Q: The target is the monooxygenase YcnE from Pseudomonadota: MATHMKTTALLKARPGKEGELIALLRSLASNSRSEPGNLRWDLWQDQHDETTFIIDELYSDIDSVQAHRATPHFRNYTSRINELATRTAVTSRPLDVVS

The starting binder is a nanobody: QVQLQESGGGLVQPGGSLRLSCAASGYLFSNYPMNWVRQAPGEGREWVSGIGGNGRNTYYADSVKGRFTIARDNVKNTLYLLMDSLKSDDTAVYYCARLTFDERTNSYDDYWGQGTQVTVSS

Backbone model:
Amino acid sequence: MATHMKTTALLKARPGKEGELIALLRSLASNSRSEPGNLRWDLWQDQHDETTFIIDELYSDIDSVQAHRATPHFRNYTSRINELATRTAVTSRPLDVVS
Amino acid sequence: QVQLQESGGGLVQPGGSLRLSCAASGYLFSNYPMNWVRQAPGEGREWVSGIGGNGRNTYYADSVKGRFTIARDNVKNTLYLLMDSLKSDDTAVYYCARLTFDERTNSYDDYWGQGTQVTVSS
């Protein structure tokens, strides 16, 4: 049985890098949403701190997360991200999830 | 130690077919996605195809969609690339690769085979 997997990422843009970060994240969003195993990829911005972002990702199973991480667009993203932001991410399985 | 060994390359005419194999050892094969990456002479490496650990999710570069099929046998610990309708610009060294992203370091932990040559010539 497949178990949905969630990735939550918190990003804090480095000073002056907000525009470049947003551009990179929008490109990643477009490509990630086209993956067969991607169920959701949403970009959120902190209500008060415009340099802080949350990515809310959902995948159909762990294999879909692994495939996402092997894509050229994810590799491009990870090659550039540390110059633009700090990133902390967690990939989680359901513990008590509705639907 | 992770070991990846490709085989099945060779010389083929345009429109022909080949099946590449990659024997994997030294790790729990079914726990990892696997990839084929190719490098033509004088070019950088080009990702070709990927497959999830259980074999259900497959991905292809646009340049090979409809012509190539990636597959895996988790009992034999073997990755395959079935190449049909080969063209001259498919000529390259083909690498079997385990490309694993480490969330702790935000970087890849990559393992590569030695490569197998595919030559498509008329």

How does it sit on the target?

A: It lies mainly against a helical face. With each chain numbered sequentially, rather than by an antibody scheme, CDR3 sets Phe101 and Tyr108 against target Arg69 and Phe74, while its Glu103, Asn106 and Asp110 engage a basic patch of target Arg69, Arg75 and Arg87. In CDR2, Asn54 and Asn57 hydrogen-bond to target Asp63 and Asp61, and Tyr59 rests on target Pro36 and Ala67. CDR1's Pro33 meets target Gln66, and framework Trp47 covers target Pro72. These structures, like every gain, loss or tie that follows, are computed rather than measured.

Q: What does R56Y do in the binder's CDR2?

A: Computed binding stays about level, so the start remains the baseline. Arg56 only grazes target Ala2 and Asp61, and tyrosine finds no lasting partner, so little seems at stake.

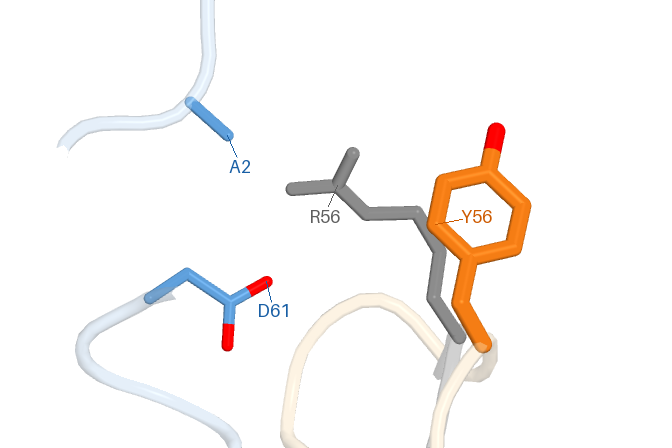
R56Y with target Ala2 and Asp61, showing the old side chain in gray, the new in orange and target residues in blue. These views use one predicted model apiece and draw its polar contacts as dashes; a bond that most other predictions lack is treated as absent in the text.

Q: And L99Q with D110Y in CDR3?

A: This mutant ranks lower and is dropped. Binder Leu99 brushes target Ala70 and Arg75, and Asp110 forms a salt bridge with that arginine. The mutant cannot be placed reliably. Losing the charge pair is a plausible cause, but the edits are not separated.

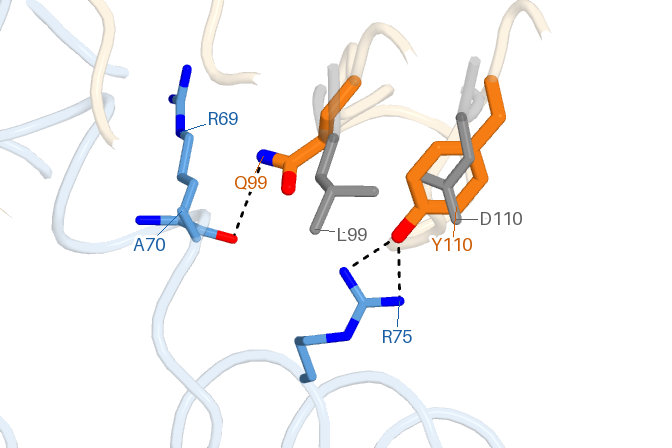
L99Q and D110Y with target Arg69, Ala70 and Arg75.

Q: What about Y108F?

A: It is predicted to be harmless, and the baseline stands. Phenylalanine gives up tyrosine's hydrogen bonds to the backbone of target Arg69 and Arg75 but still lies against both residues and Phe74. That suggests the ring matters more than the hydroxyl.

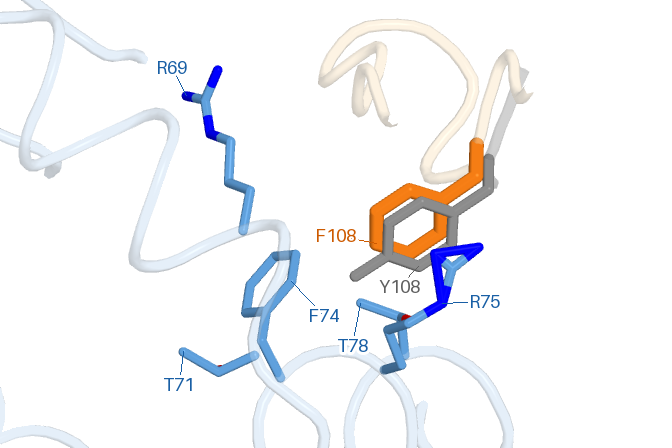
Y108F with target Arg69, Phe74 and Arg75.

Q: And Y108E together with D110Q?

A: Computed binding goes down, so neither is kept. The binder loses both the ring that lies on target Arg69, Phe74 and Arg75 and the charge that pairs with Arg75. Either loss could matter, and there is no dependable structure to show the new contacts.

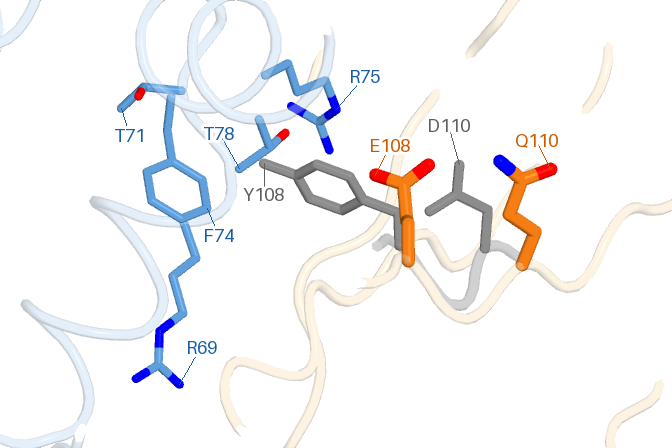
Y108E and D110Q with target Arg69, Phe74 and Arg75.

Q: How does N31D in CDR1 fare with G53N in CDR2?

A: The pair is predicted to diminish binding and is discarded. Binder Asn31 and Gly53 only skim target Gln66 and Asp63, respectively, and the mutant's placement is uncertain. Those light contacts do not explain the drop.

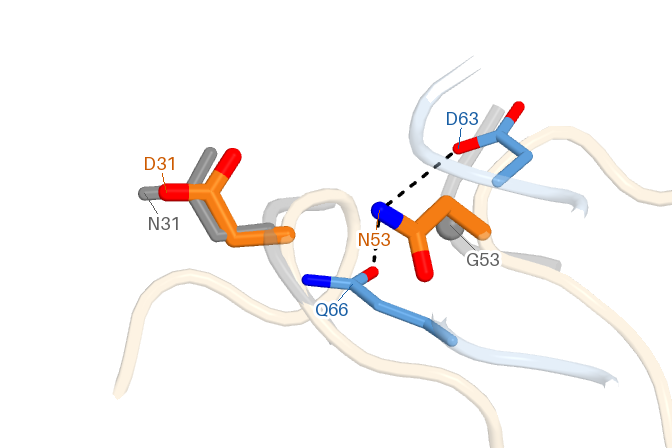
G53N and N31D with target Asp63 and Gln66.

Q: What about G53H alone?

A: It ranks about level, and glycine stays. Histidine makes the same faint contact with target Asp63, so there appears to be room for a side chain, though this one adds nothing evident.

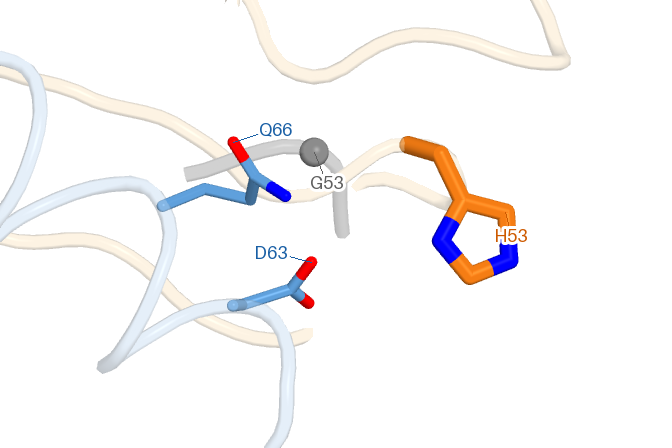
G53H with target Asp63 and Gln66.

Q: And G52D with Y59E, both in CDR2?

A: This mutant is predicted to bind more weakly and is set aside. In the baseline, Gly52 sits just within reach of target Asp63, and Tyr59 covers target Pro36 and Ala67. No trustworthy arrangement emerges for the mutant, but added negative charges may be repelled by this acidic part of the target.

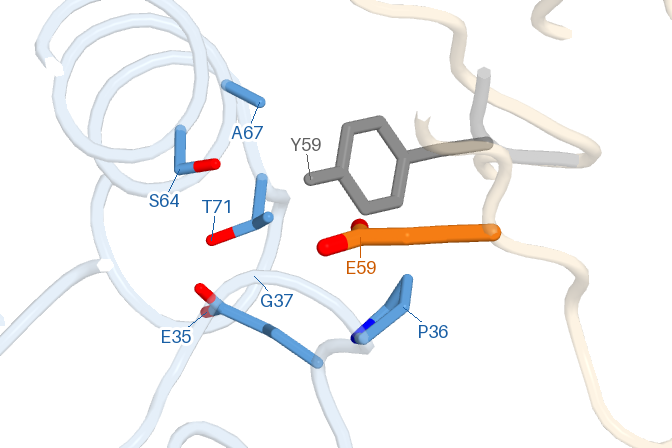
Y59E with target Glu35, Pro36 and Ala67.

Q: What does N106D do in CDR3?

A: Computed binding goes up, and this becomes the baseline. Asparagine's hydrogen bond to target Arg87 gives way to only a glancing contact from aspartate. Elsewhere, binder Pro33 gains contact with target Ala70 and binder Tyr59 with target Glu35, while Tyr108 stops leaning on target Arg69. A negative charge probably suits the basic patch even without close pairing.

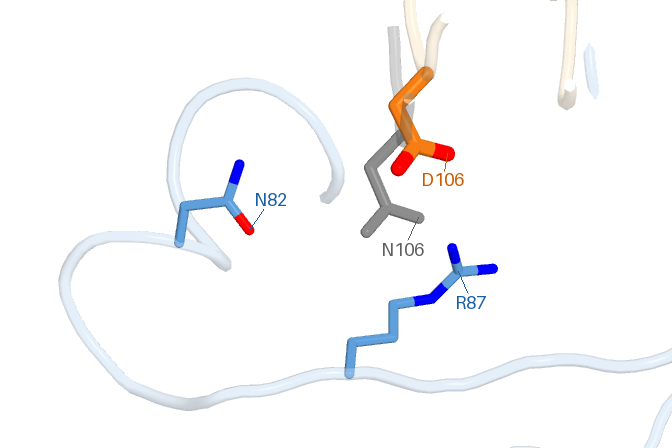
N106D with target Asn82 and Arg87.

Q: On that baseline, what about G52V with F101L?

A: The combination is predicted to be harmful and is not carried forward. Binder Gly52 hardly reaches target Ala67, whereas valine presses on target Asp63. Leu101 keeps target Arg69 but loses the ring's contacts with Phe74 and Thr78. Binder Pro33 and Asn54 also lose their packing against target Ala70 and Asp63, and Tyr108 its hydrogen bond to the backbone of target Arg75. The missing ring may be responsible, though valine could contribute.

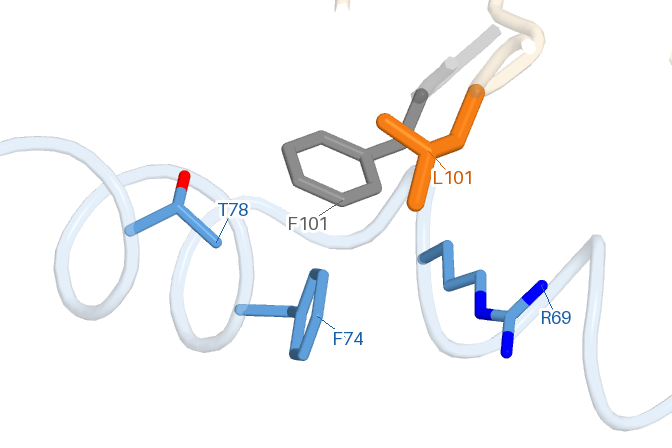
F101L with target Arg69, Phe74 and Thr78.

Q: And T58I in CDR2?

A: It is predicted to boost binding and joins N106D in the baseline. Isoleucine, like threonine, only grazes target Pro36. Its neighbor Asn57, however, gains a hydrogen bond to the backbone of target Gly37 and settles against target Ser64 and Ala67. The benefit looks indirect, perhaps through how the loop sits.

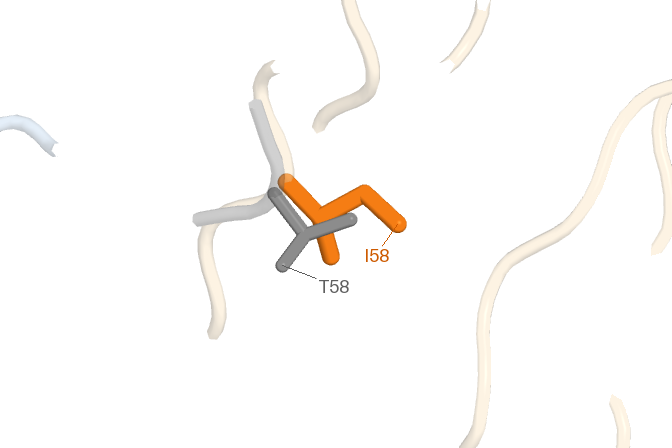
T58I in close-up, with no target residue near enough to draw.

Q: What happens with N31R?

A: Computed binding is essentially unchanged, so Asn31 stays. Despite its length and charge, arginine merely brushes target Gln66, as asparagine does.

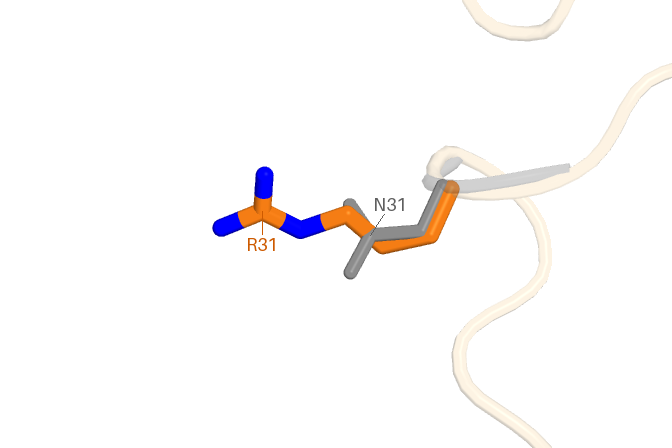
N31R in close-up, with no target residue near enough to draw.

Q: How about L99F with D106E?

A: This mutant ranks higher, and both edits enter the baseline. Phe99, like leucine, lightly touches target Ala70 and Arg75. Asp106 by now forms a salt bridge with target Arg87, and Glu106 preserves it. A bulkier side chain or a longer acid might fit better, but the contacts neither explain the gain nor assign it to one edit.

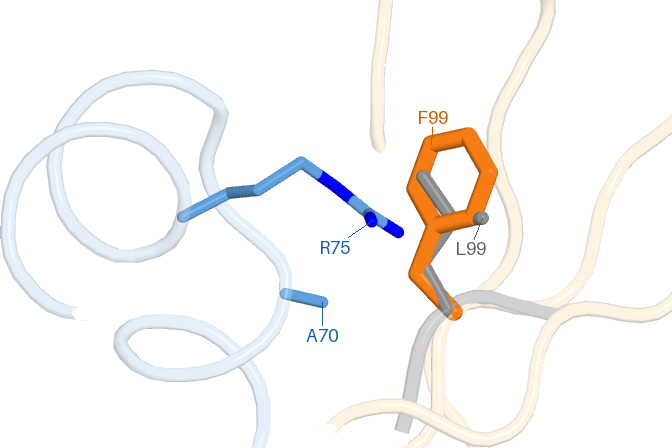
L99F with target Ala70 and Arg75.

Q: What does P33F do in CDR1?

A: Computed binding falls sharply, and proline stays. Pro33 nestles against target Gln66, Ala67 and Ala70, while phenylalanine keeps only the alanines. Small alanines let a partner come close to a helix, so a compact, rigid proline plausibly fits where a large ring sits poorly.

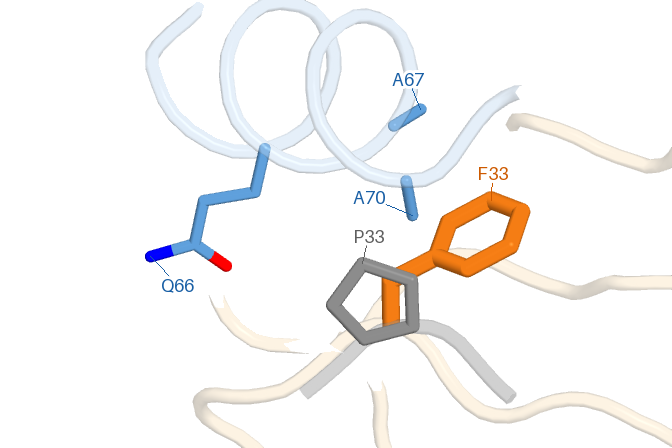
P33F with target Gln66, Ala67 and Ala70.

Q: And Y108W?

A: It is predicted to be harmless but no help, so tyrosine is retained. In this baseline Tyr108 rests on target Arg75 and hydrogen-bonds to the backbone there and at Arg69. Tryptophan instead lies across target Arg69, Phe74 and Arg75 and hydrogen-bonds to Thr78. Binder Glu103 gains a salt bridge to target Arg87, while Phe101 loses contact with target Arg69. These exchanges appear to cancel.

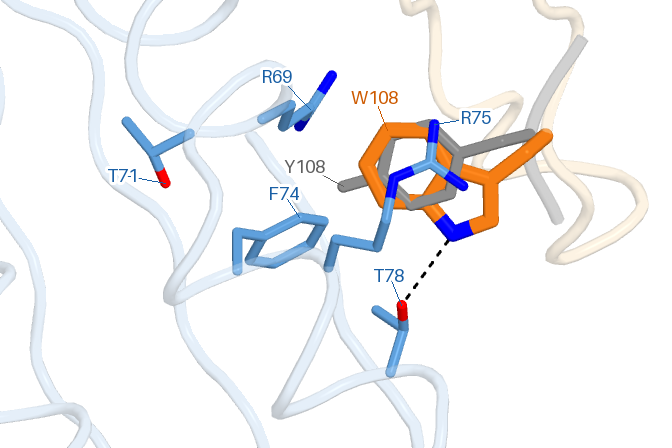
Y108W with target Arg69, Phe74, Arg75 and Thr78.

Q: What about Y59T?

A: The mutant ranks about the same, leaving the baseline as it is. Tyrosine spreads over target Glu35, Pro36, Ala67 and Thr71, whereas threonine scarcely reaches Pro36. The contacts do not explain the tie, which suggests that broad contact need not be essential contact.

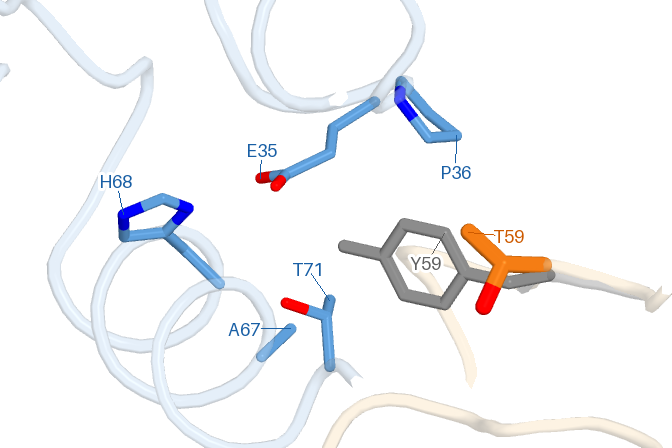
Y59T with target Glu35, Pro36, Ala67 and Thr71.

Q: And I58F with E103H?

A: Together they are predicted to diminish binding, and neither is kept. Binder position 58 stays in marginal contact with target Pro36. Glu103 lies along target Arg69 and forms a salt bridge with it, while histidine only skims it. The lost charge pair is a likely cause, though an indirect effect from position 58 is possible.

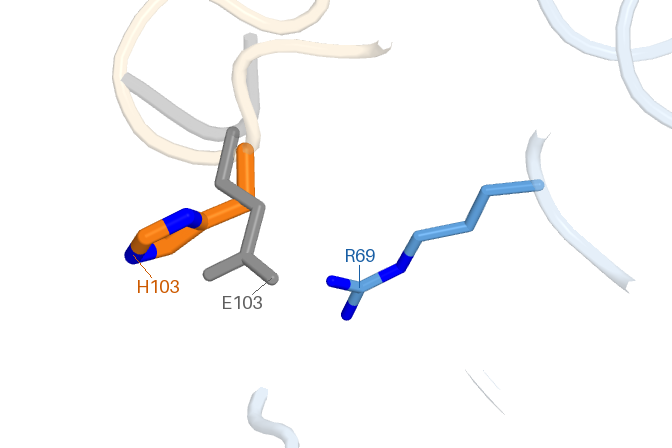
E103H with target Arg69.

Q: Which design ranks highest overall?

A: The one carrying T58I, L99F and N106E relative to the start. It is predicted to bind far more tightly than the start, with a confidently modelled interface: QVQLQESGGGLVQPGGSLRLSCAASGYLFSNYPMNWVRQAPGEGREWVSGIGGNGRNIYYADSVKGRFTIARDNVKNTLYLLMDSLKSDDTAVYYCARFTFDERTESYDDYWGQGTQVTVSS

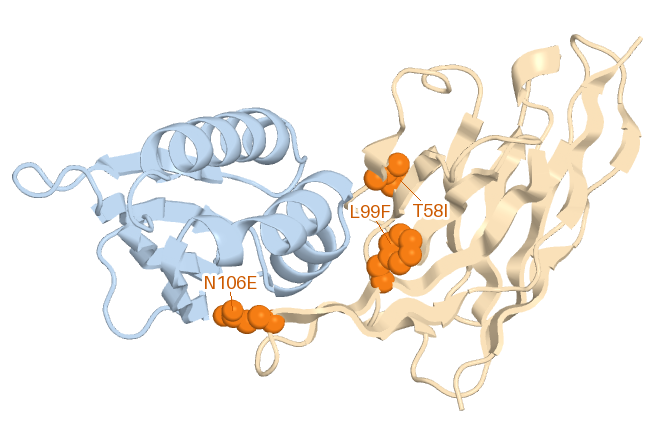
The whole final complex, with the target in pale blue, the binder in pale orange and side chains that differ from the start as orange spheres.

Q: What does this target want from a binder?

A: The predictions favor acidic CDR3 side chains facing the target's arginines: Glu103 at Arg69, Glu106 at Arg87 and Asp110 at Arg75. Beside them they favor aromatic rings, with tyrosine, phenylalanine or tryptophan at binder position 108 and phenylalanine at 101 and perhaps 99. The evidence for 99, 101, 103 and 110 comes only from paired edits.

They also favor compact Pro33 against the target helix, and Ile58 alongside the binder's hydrogen-bonding Asn54 and Asn57. Binder positions 31, 53, 56 and 59 each tolerate a substitution. The predictions argue most strongly against a bulky ring at 33 and, more tentatively, against stripping CDR3 of its acids or rings, or adding acids to CDR2 near target Glu35, Asp61 and Asp63.